Designing a minibinder against bacterial single-stranded DNA-binding protein

The target is bacterial single-stranded DNA-binding protein, with this sequence: MAGSFNKVILLGNLTRDVELKSTQSGQSVANIGLAVNRRWRTPDGEQREETTFIDCEAWGKTAEMIAQYFSKGRPVLLEGRLRLDTWQDKDSGQNRSKLKVLVENFSFVDSKPGAGGGGGGGGDSHGGASRPARPTRPQTQSEPGISEDDIPF

The starting minibinder is: SFEELDREAEREFRRLMGNDYDPDVMVFAGYAAYLRKLGYSEEEAVDMAVEAYNLFYPSEKEEKKLREILRKVLRSDRARKLYEEVMEEFLAQ

This is the structural model for those sequences.
């Protein structure tokens, strides 16, 4: 195979406030917990729900922006790739591994219609919805440490 | 508001757990409480929350202790009701 493709797109809610840290080299990193909910009906008509908890990691400006604009409970659209983290447990000496999502981009997500309160910035036709106050286009910026992109088709 | 509910739920979790308080377990205790609301049995809710925790934090907490914590939340009417509300607001965002 001439190439490979590794892409994840997730819409969910933050499980915790964003913890922004710095590496020894001074690079920003954020650990982001995401809960993704799924609802379906069984063949006999019962409704089911399942929540999947996904560990995500962002670097640099992306990490800083997510920490600035998002908090526990807030919805977000994340784009990224799967990365297998491996380490050796200091106590047992055993090799451990975990699949995480390396965040490459994010987008703001509007709340449900009517979820927000009264007016905010804007004209008298505000509608009063509590929506993200800062619309931005999706970021295309990649983290410096993730230059190993495949060519997807 | 979600923030006030979440703070109240955190205070109740601290009260219930004492020295066993672990903020990384809180969201999974909330998940278990929410599963109970959806009709899963206590045993089912605990099993599902433990599985989710272990996938997220592999090998970080002894499973027996984790189950004990989750059962404690589910068996406290106050904690369980608070976490049902928190999770409903959380998933409605």
């Amino acid at each position: 195979m001439a190439g490979s493709f590794n892409k994840v797109i997730l819409l969910g809610n933050l499980t915790r406030d964003v913890e922004l840290k710095s590496t020894q080299s001074g690079q920003s990193v954020a650990n982001i917990g995401l809960a993704v909910n799924r609802r379906w009906r069984t063949p006999d008509g019962e409704q089911r729900e399942e929540t999947t908890f996904i560990d995500c990691e962002a670097w640099g400006k992306t990490a800083e922006m997510i920490a600035q604009y998002f908090s526990k409970g807030r919805p977000v659209l994340l784009e990224g790739r799967l990365r297998l983290d491996t380490w050796q447990d200091k106590d047992s000496g055993q090799n451990r591994s975990k699949l995480k999502v390396l965040v490459e981009n994010f987008s703001f997500v509007d709340s449900k219609p009517g979820a927000g309160g009264g007016g905010g910035g804007g004209g008298d036709s505000h509608g009063g919805a509590s929506r993200p106050a800062r619309p931005t286009r999706p970021q295309t910026q990649s983290e410096p440490g993730i230059s190993e992109d495949d060519i997807p088709f | 508001s979600f923030e006030e509910l979440d703070r109240e739920a955190e205070r109740e979790f601290r009260r219930l757990m004492g020295n066993d308080y672990d903020p990384d377990v809180m969201v999974f205790a909330g998940y278990a409480a929410y599963l109970r609301k959806l009709g899963y049995s206590e045993e089912e809710a605990v099993d599902m929350a433990v599985e989710a925790y272990n996938l997220f934090y592999p090998s970080e907490k002894e499973e027996k202790k984790l189950r004990e914590i989750l059962r404690k939340v589910l068996r406290s009417d106050r904690a369980r009701k608070l976490y049902e509300e928190v999770m409903e607001e959380f998933l409605a965002q």

Every structure and outcome here is a computed prediction, and no binding was measured.

What happens when F2A trims the binder's Phe2 to alanine? The design ranks far lower than the starting baseline. Phe2, in the first helix, lies against the target's Lys72 and Gly73, and with alanine no reliable pose emerges. A methyl group probably cannot cover the surface that the ring did.

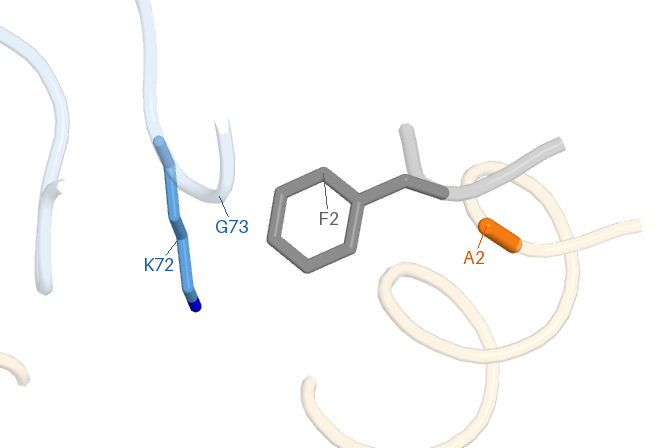
F2A beside target Lys72 and Gly73, with the old side chain gray, the new one orange and target residues blue. Only one of the repeated predictions is pictured each time, with dashes for its possible hydrogen bonds; the text counts only contacts that most of the models share.

How does S59G, in a binder loop, compare? It ranks higher and becomes the baseline. Ser59 hydrogen-bonded to the target's Arg96, whereas glycine only grazes Asp89 and Arg96, and the binder shifts position. Glycine's flexibility may let the loop settle in a way that outweighs the lost bond.

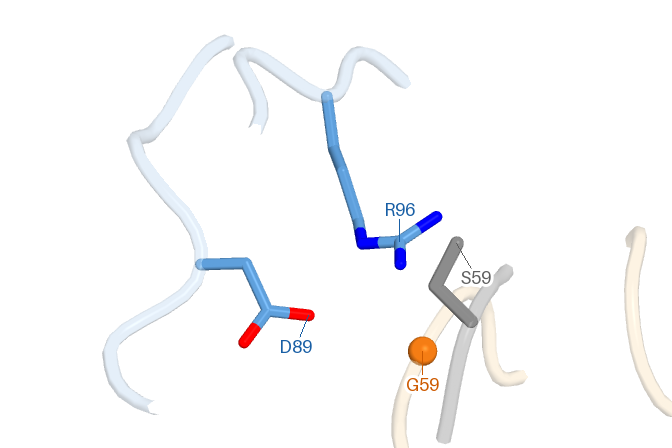
S59G with target Asp89 and Arg96.

What does Y31W do in the binder's second helix? It is predicted to destabilize the complex greatly. Tyr31 rests on the target's Thr51 and Phe53, but the tryptophan design cannot be placed with confidence. The larger ring system may not fit there.

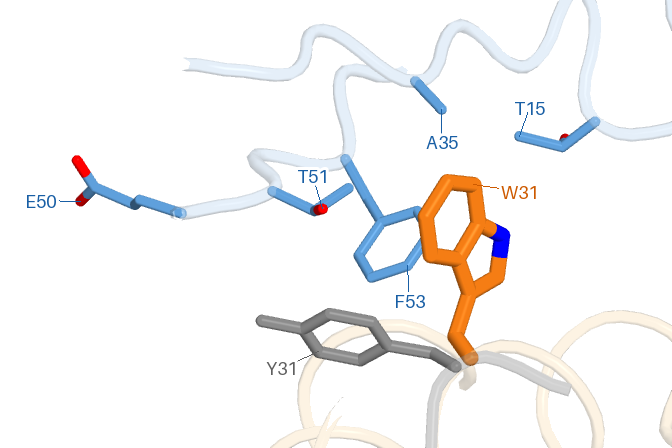
Y31W near target Thr15, Thr51 and Phe53.

And V27I, one turn earlier in that helix? The modelled interaction gets stronger, and Ile27 is carried forward. Valine touched the target's Thr15 and Phe53, while isoleucine keeps only Phe53. The extra carbon might improve the nonpolar fit, though the contacts alone do not explain the gain.

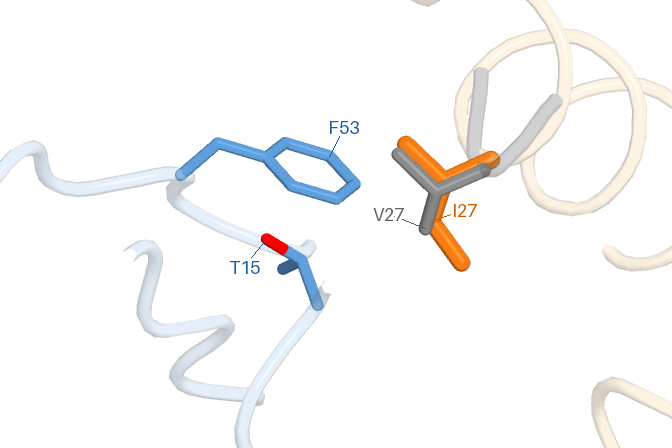
V27I with target Thr15 and Phe53.

How do Y40W and F90T fare together? This design is a poorer predicted binder than the baseline. The binder's loop residue Tyr40 lay against target Arg48 and hydrogen-bonded to the backbone of Glu49; tryptophan instead meets target Pro132 through Pro135. In the fifth helix, Phe90 covered target Asn13, Leu14, Thr15, Ala35 and Gly73, while threonine retains just the backbone hydrogen bond to Asn13.

The pose also moves. Binder Asp24 gains a salt bridge to target Arg16 and Ile27 reaches Thr15, but binder Tyr31 loses a hydrogen bond to the target's Thr51 backbone and Phe56 leaves Arg16. Neither substitution can be blamed alone.

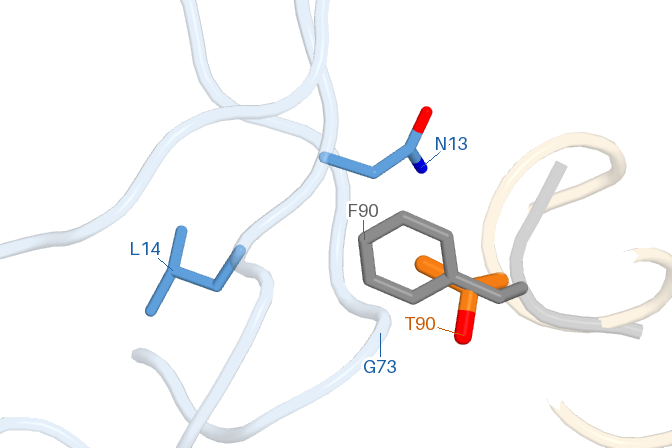
F90T near target Asn13, Leu14 and Gly73, with the old binder laid onto the new pose.

What follows from F56Q in the third helix? A much weaker binder is expected. The binder's Phe56 spread across target Arg16, Gly33, Phe53, Ile54 and Asp55. Glutamine keeps Gly33, Phe53 and a backbone hydrogen bond to Lys98, and adds a hydrogen bond to Thr15. Binder Leu55 also bonds to Lys98 through its backbone, while Ile27 comes off Phe53. The new polar bonds apparently cannot replace broad aromatic packing.

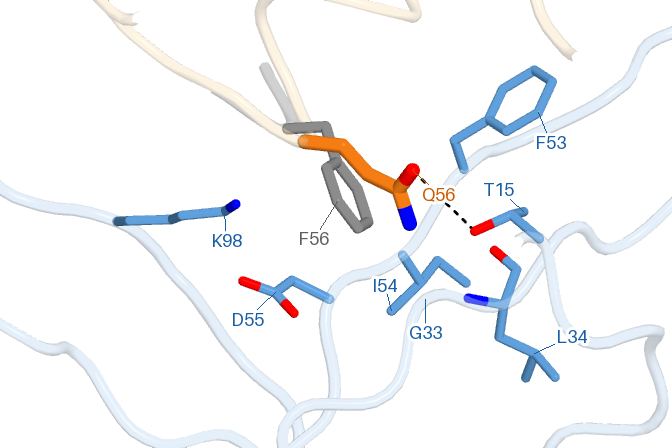
F56Q among target residues including Thr15, Gly33, Phe53 and Lys98.

What if I27D puts an acid in the binder's second helix? The design falls far below the baseline in rank. Ile27 packed against the target's Phe53, and aspartate yields no dependable pose. Shielding a charge from water beside that ring is likely to be costly.

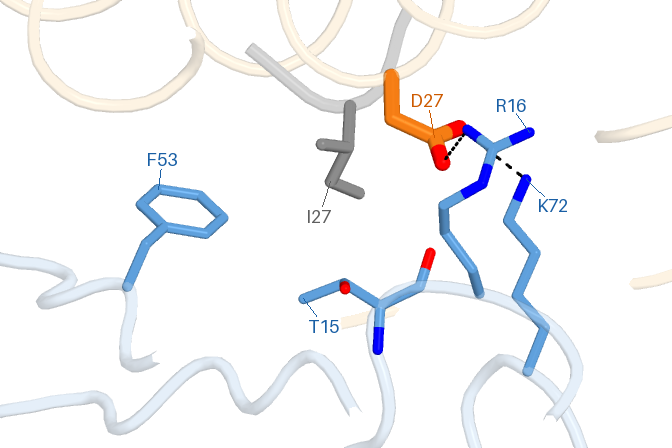
I27D near target Thr15, Arg16, Phe53 and Lys72.

What is the effect of D6S in the first helix? The modelled interaction becomes much weaker. The binder's Asp6 sits against target Lys72 and forms a salt bridge with it. Neutral serine cannot supply that charge pairing, which may be why the complex has no clear arrangement.

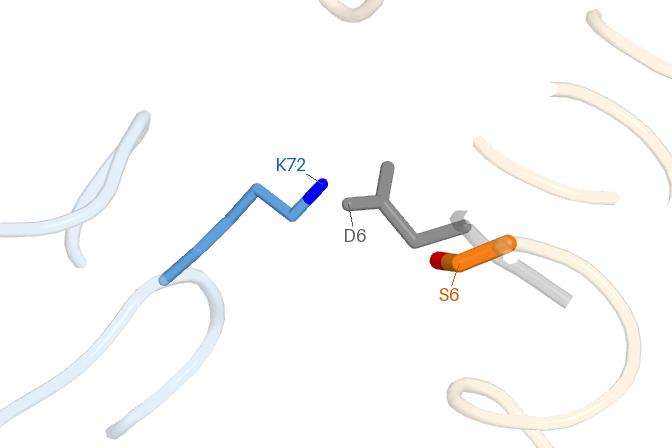
D6S beside target Lys72.

Does D6T behave differently? No, it also ranks far lower. The binder's position on the target is again uncertain. Threonine offers a methyl group that serine lacks, but both remove the negative charge, pointing to the bridge with target Lys72 as the important feature.

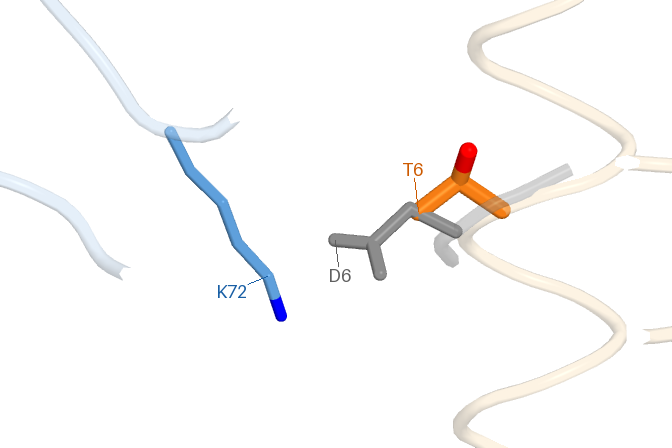
D6T beside target Lys72, with the variant laid onto the earlier design's pose.

What comes of pairing Y31Q with F90M? The pair is predicted to destabilize the complex severely. Binder Gln31 still touches target Phe53 but gives up tyrosine's packing and backbone hydrogen bond with Thr51. Binder Met90 keeps its hold on target Asn13 and Gly73 while leaving Leu14, Thr15 and Ala35. The pose shifts, and binder Ile27 picks up Thr15. This design alone cannot separate the two effects.

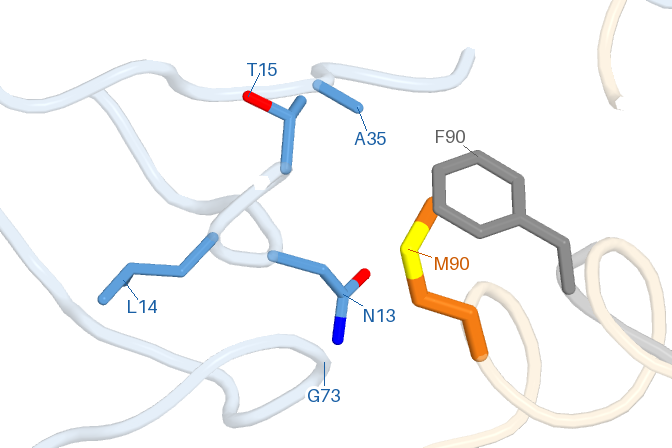
F90M with target Asn13, Leu14, Thr15, Ala35 and Gly73.

Where does L91N leave the design? It is a far poorer predicted binder. Leu91, in the binder's fifth helix, leans on target Asn37, and the asparagine version finds no convincing pose. Although its partner is polar, this position seems to benefit from leucine's nonpolar bulk, and perhaps from its greater liking for helices.

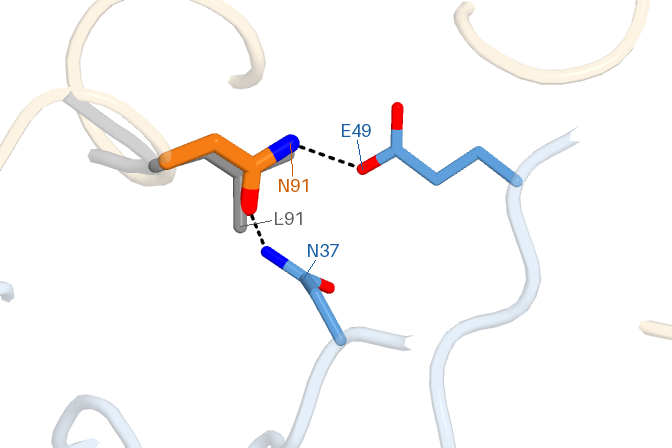
L91N near target Asn37 and Glu49.

How does F2L work out at the binder's N-terminus? It ranks much lower than the baseline. Like alanine, leucine leaves the docking unresolved. Being hydrophobic appears insufficient here: Phe2's flat ring may be especially suited to lying over target Gly73 and along Lys72.

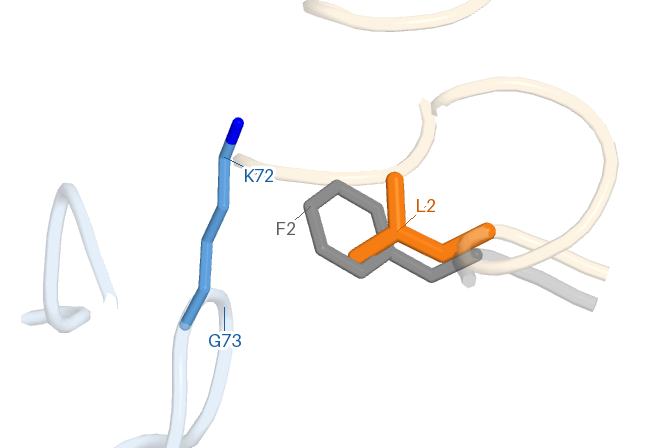
F2L with target Lys72 and Gly73.

What does a long side chain, introduced by G59M, do to the loop? The design is expected to be a much weaker binder. Methionine packs against target Arg96, which the binder's Gly59 only brushed. Serine and methionine both engage Arg96 more than glycine does and both fare worse, suggesting that room or flexibility matters more than this contact.

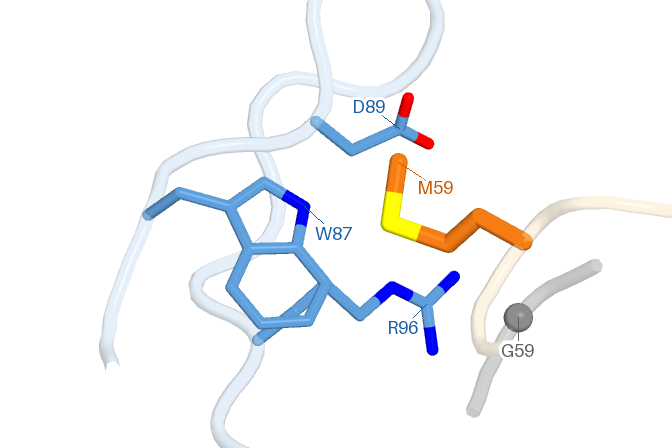
G59M near target Trp87, Asp89 and Arg96.

What about F90M by itself? The modelled interaction gets much stronger, making this the new baseline. Binder Met90 preserves the backbone hydrogen bond to target Asn13 and the packing on Asn13 and Gly73, but drops Leu14, Thr15 and Ala35. Meanwhile, binder Ile27 reaches Thr15 and Gln93 hydrogen-bonds to the target's Gly73 backbone. A flexible side chain may let its neighbours seat better. The result also implicates Y31Q in the earlier pair's decline.

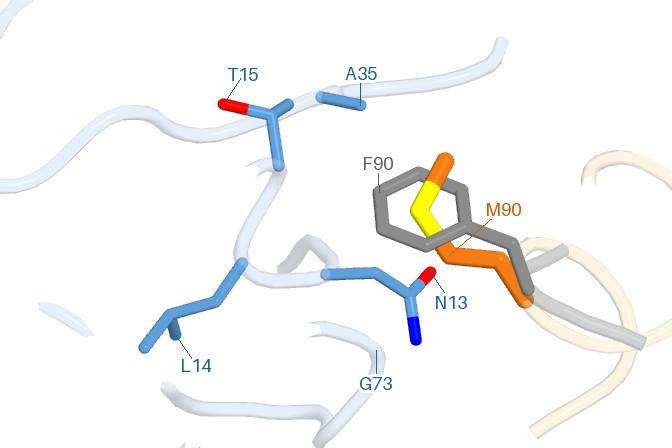
F90M near target Asn13, Thr15 and Gly73, with the old binder laid onto the new pose.

Is a positive charge, from I27K, tolerated? The substitution is predicted to destabilize the complex sharply. Binder Ile27 bridged target Thr15 and Phe53, whereas lysine produces no trustworthy pose. With both charge signs faring badly, this site probably needs a nonpolar side chain.

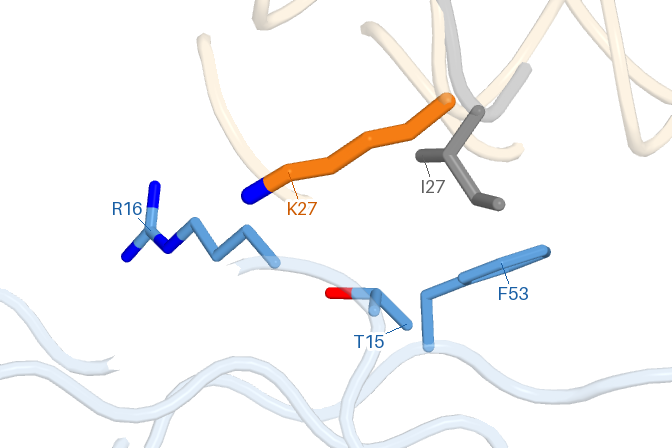
I27K near target Thr15, Arg16 and Phe53, with the variant laid onto the earlier design's pose.

How does Y31D compare with the baseline? It ranks far lower. Binder Tyr31 packed on target Thr51 and Phe53 and hydrogen-bonded to the Thr51 backbone; with aspartate, no binding mode is well defined. Taken with tryptophan and glutamine, this suggests that tyrosine's particular size and shape suit the site.

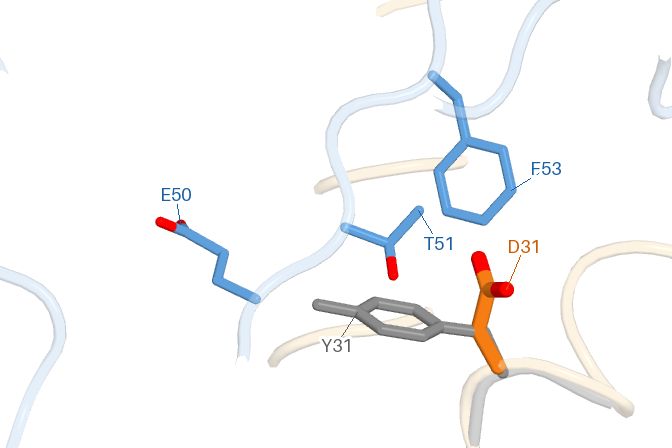
Y31D near target Glu50, Thr51 and Phe53, with the variant laid onto the earlier design's pose.

What do M26E and M48K do in combination? They give a better predicted binder, and both join the baseline. In the binder's second helix, Met26 scarcely reached target Lys72, whereas glutamate forms a salt bridge with it. Binder position 48, in the third helix, has no lasting target contact before or after. Hydrogen bonds from binder Tyr31, Tyr40 and Gln93 to the target backbone disappear. The bridge is a plausible source of the gain, but neither substitution is tested alone.

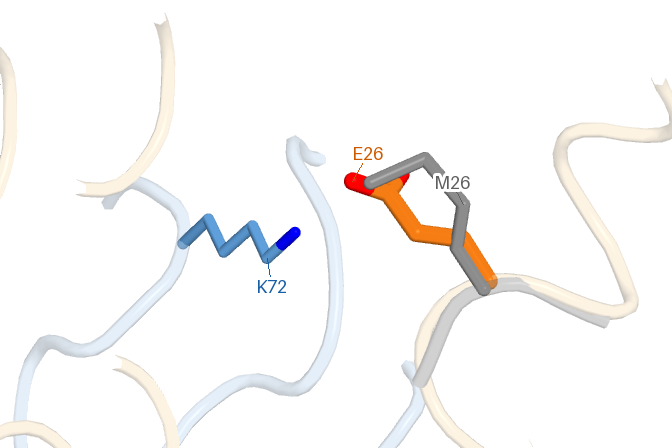
M26E beside target Lys72.

What happens with Y57D in the loop after the third helix? A weaker binder is expected. The binder's Tyr57 hydrogen-bonded to target Arg16. Aspartate instead forms salt bridges with target Lys98 and Arg137, but also sits close to the target's negative Asp55. Repulsion and the lost hydrogen bond may outweigh the new bridges.

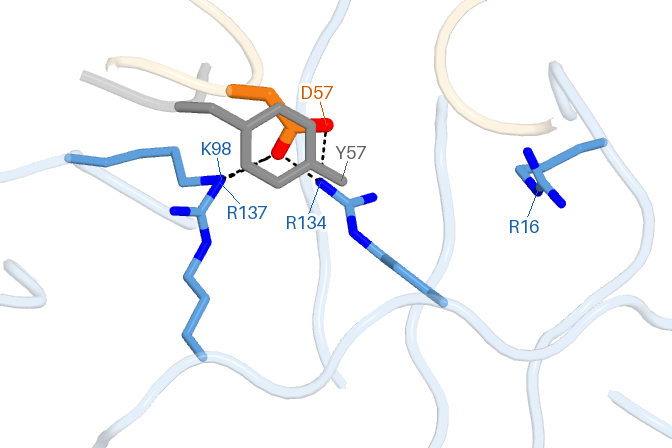
Y57D with target Arg16, Lys98, Arg134 and Arg137.

The best design carries S59G, V27I, F90M, M26E and M48K. It ranks far higher than the start, and its interface is predicted with confidence. Its sequence is: SFEELDREAEREFRRLMGNDYDPDVEIFAGYAAYLRKLGYSEEEAVDKAVEAYNLFYPGEKEEKKLREILRKVLRSDRARKLYEEVMEEMLAQ

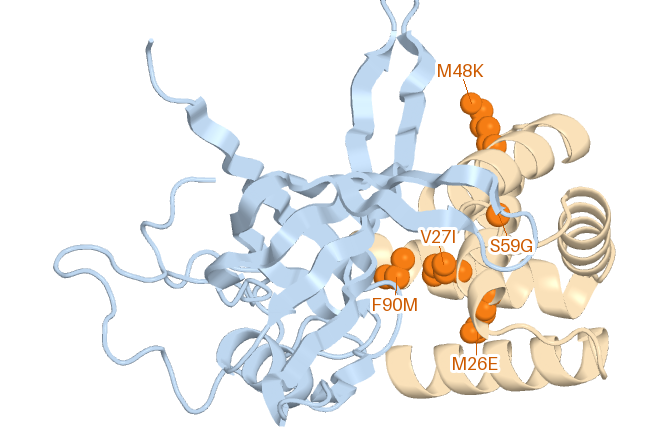
The final complex, with the target pale blue, the binder pale orange and side chains that differ from the start as orange spheres.

The predictions favor a binder that surrounds target Phe53 with nonpolar and aromatic side chains: Ile27, Tyr31 and Phe56, alongside the untested Phe28 and Ala52. At target Lys72 and Gly73, they favor the ring of binder Phe2 and the negative charge of Asp6, probably helped by Glu26. Binder Met90 suits target Asn13 and Gly73, and Leu91 suits Asn37. In the binder's loop, they favor Tyr57 reaching target Arg16, with glycine at position 59.

The models argue against charges at binder position 27, replacing the rings at 2, 31 and 56, neutralizing Asp6, adding bulk at 59, a polar side chain at 91, and an acid at 57, near target Asp55. More contacts do not necessarily make a better predicted binder, as positions 59 and 90 show.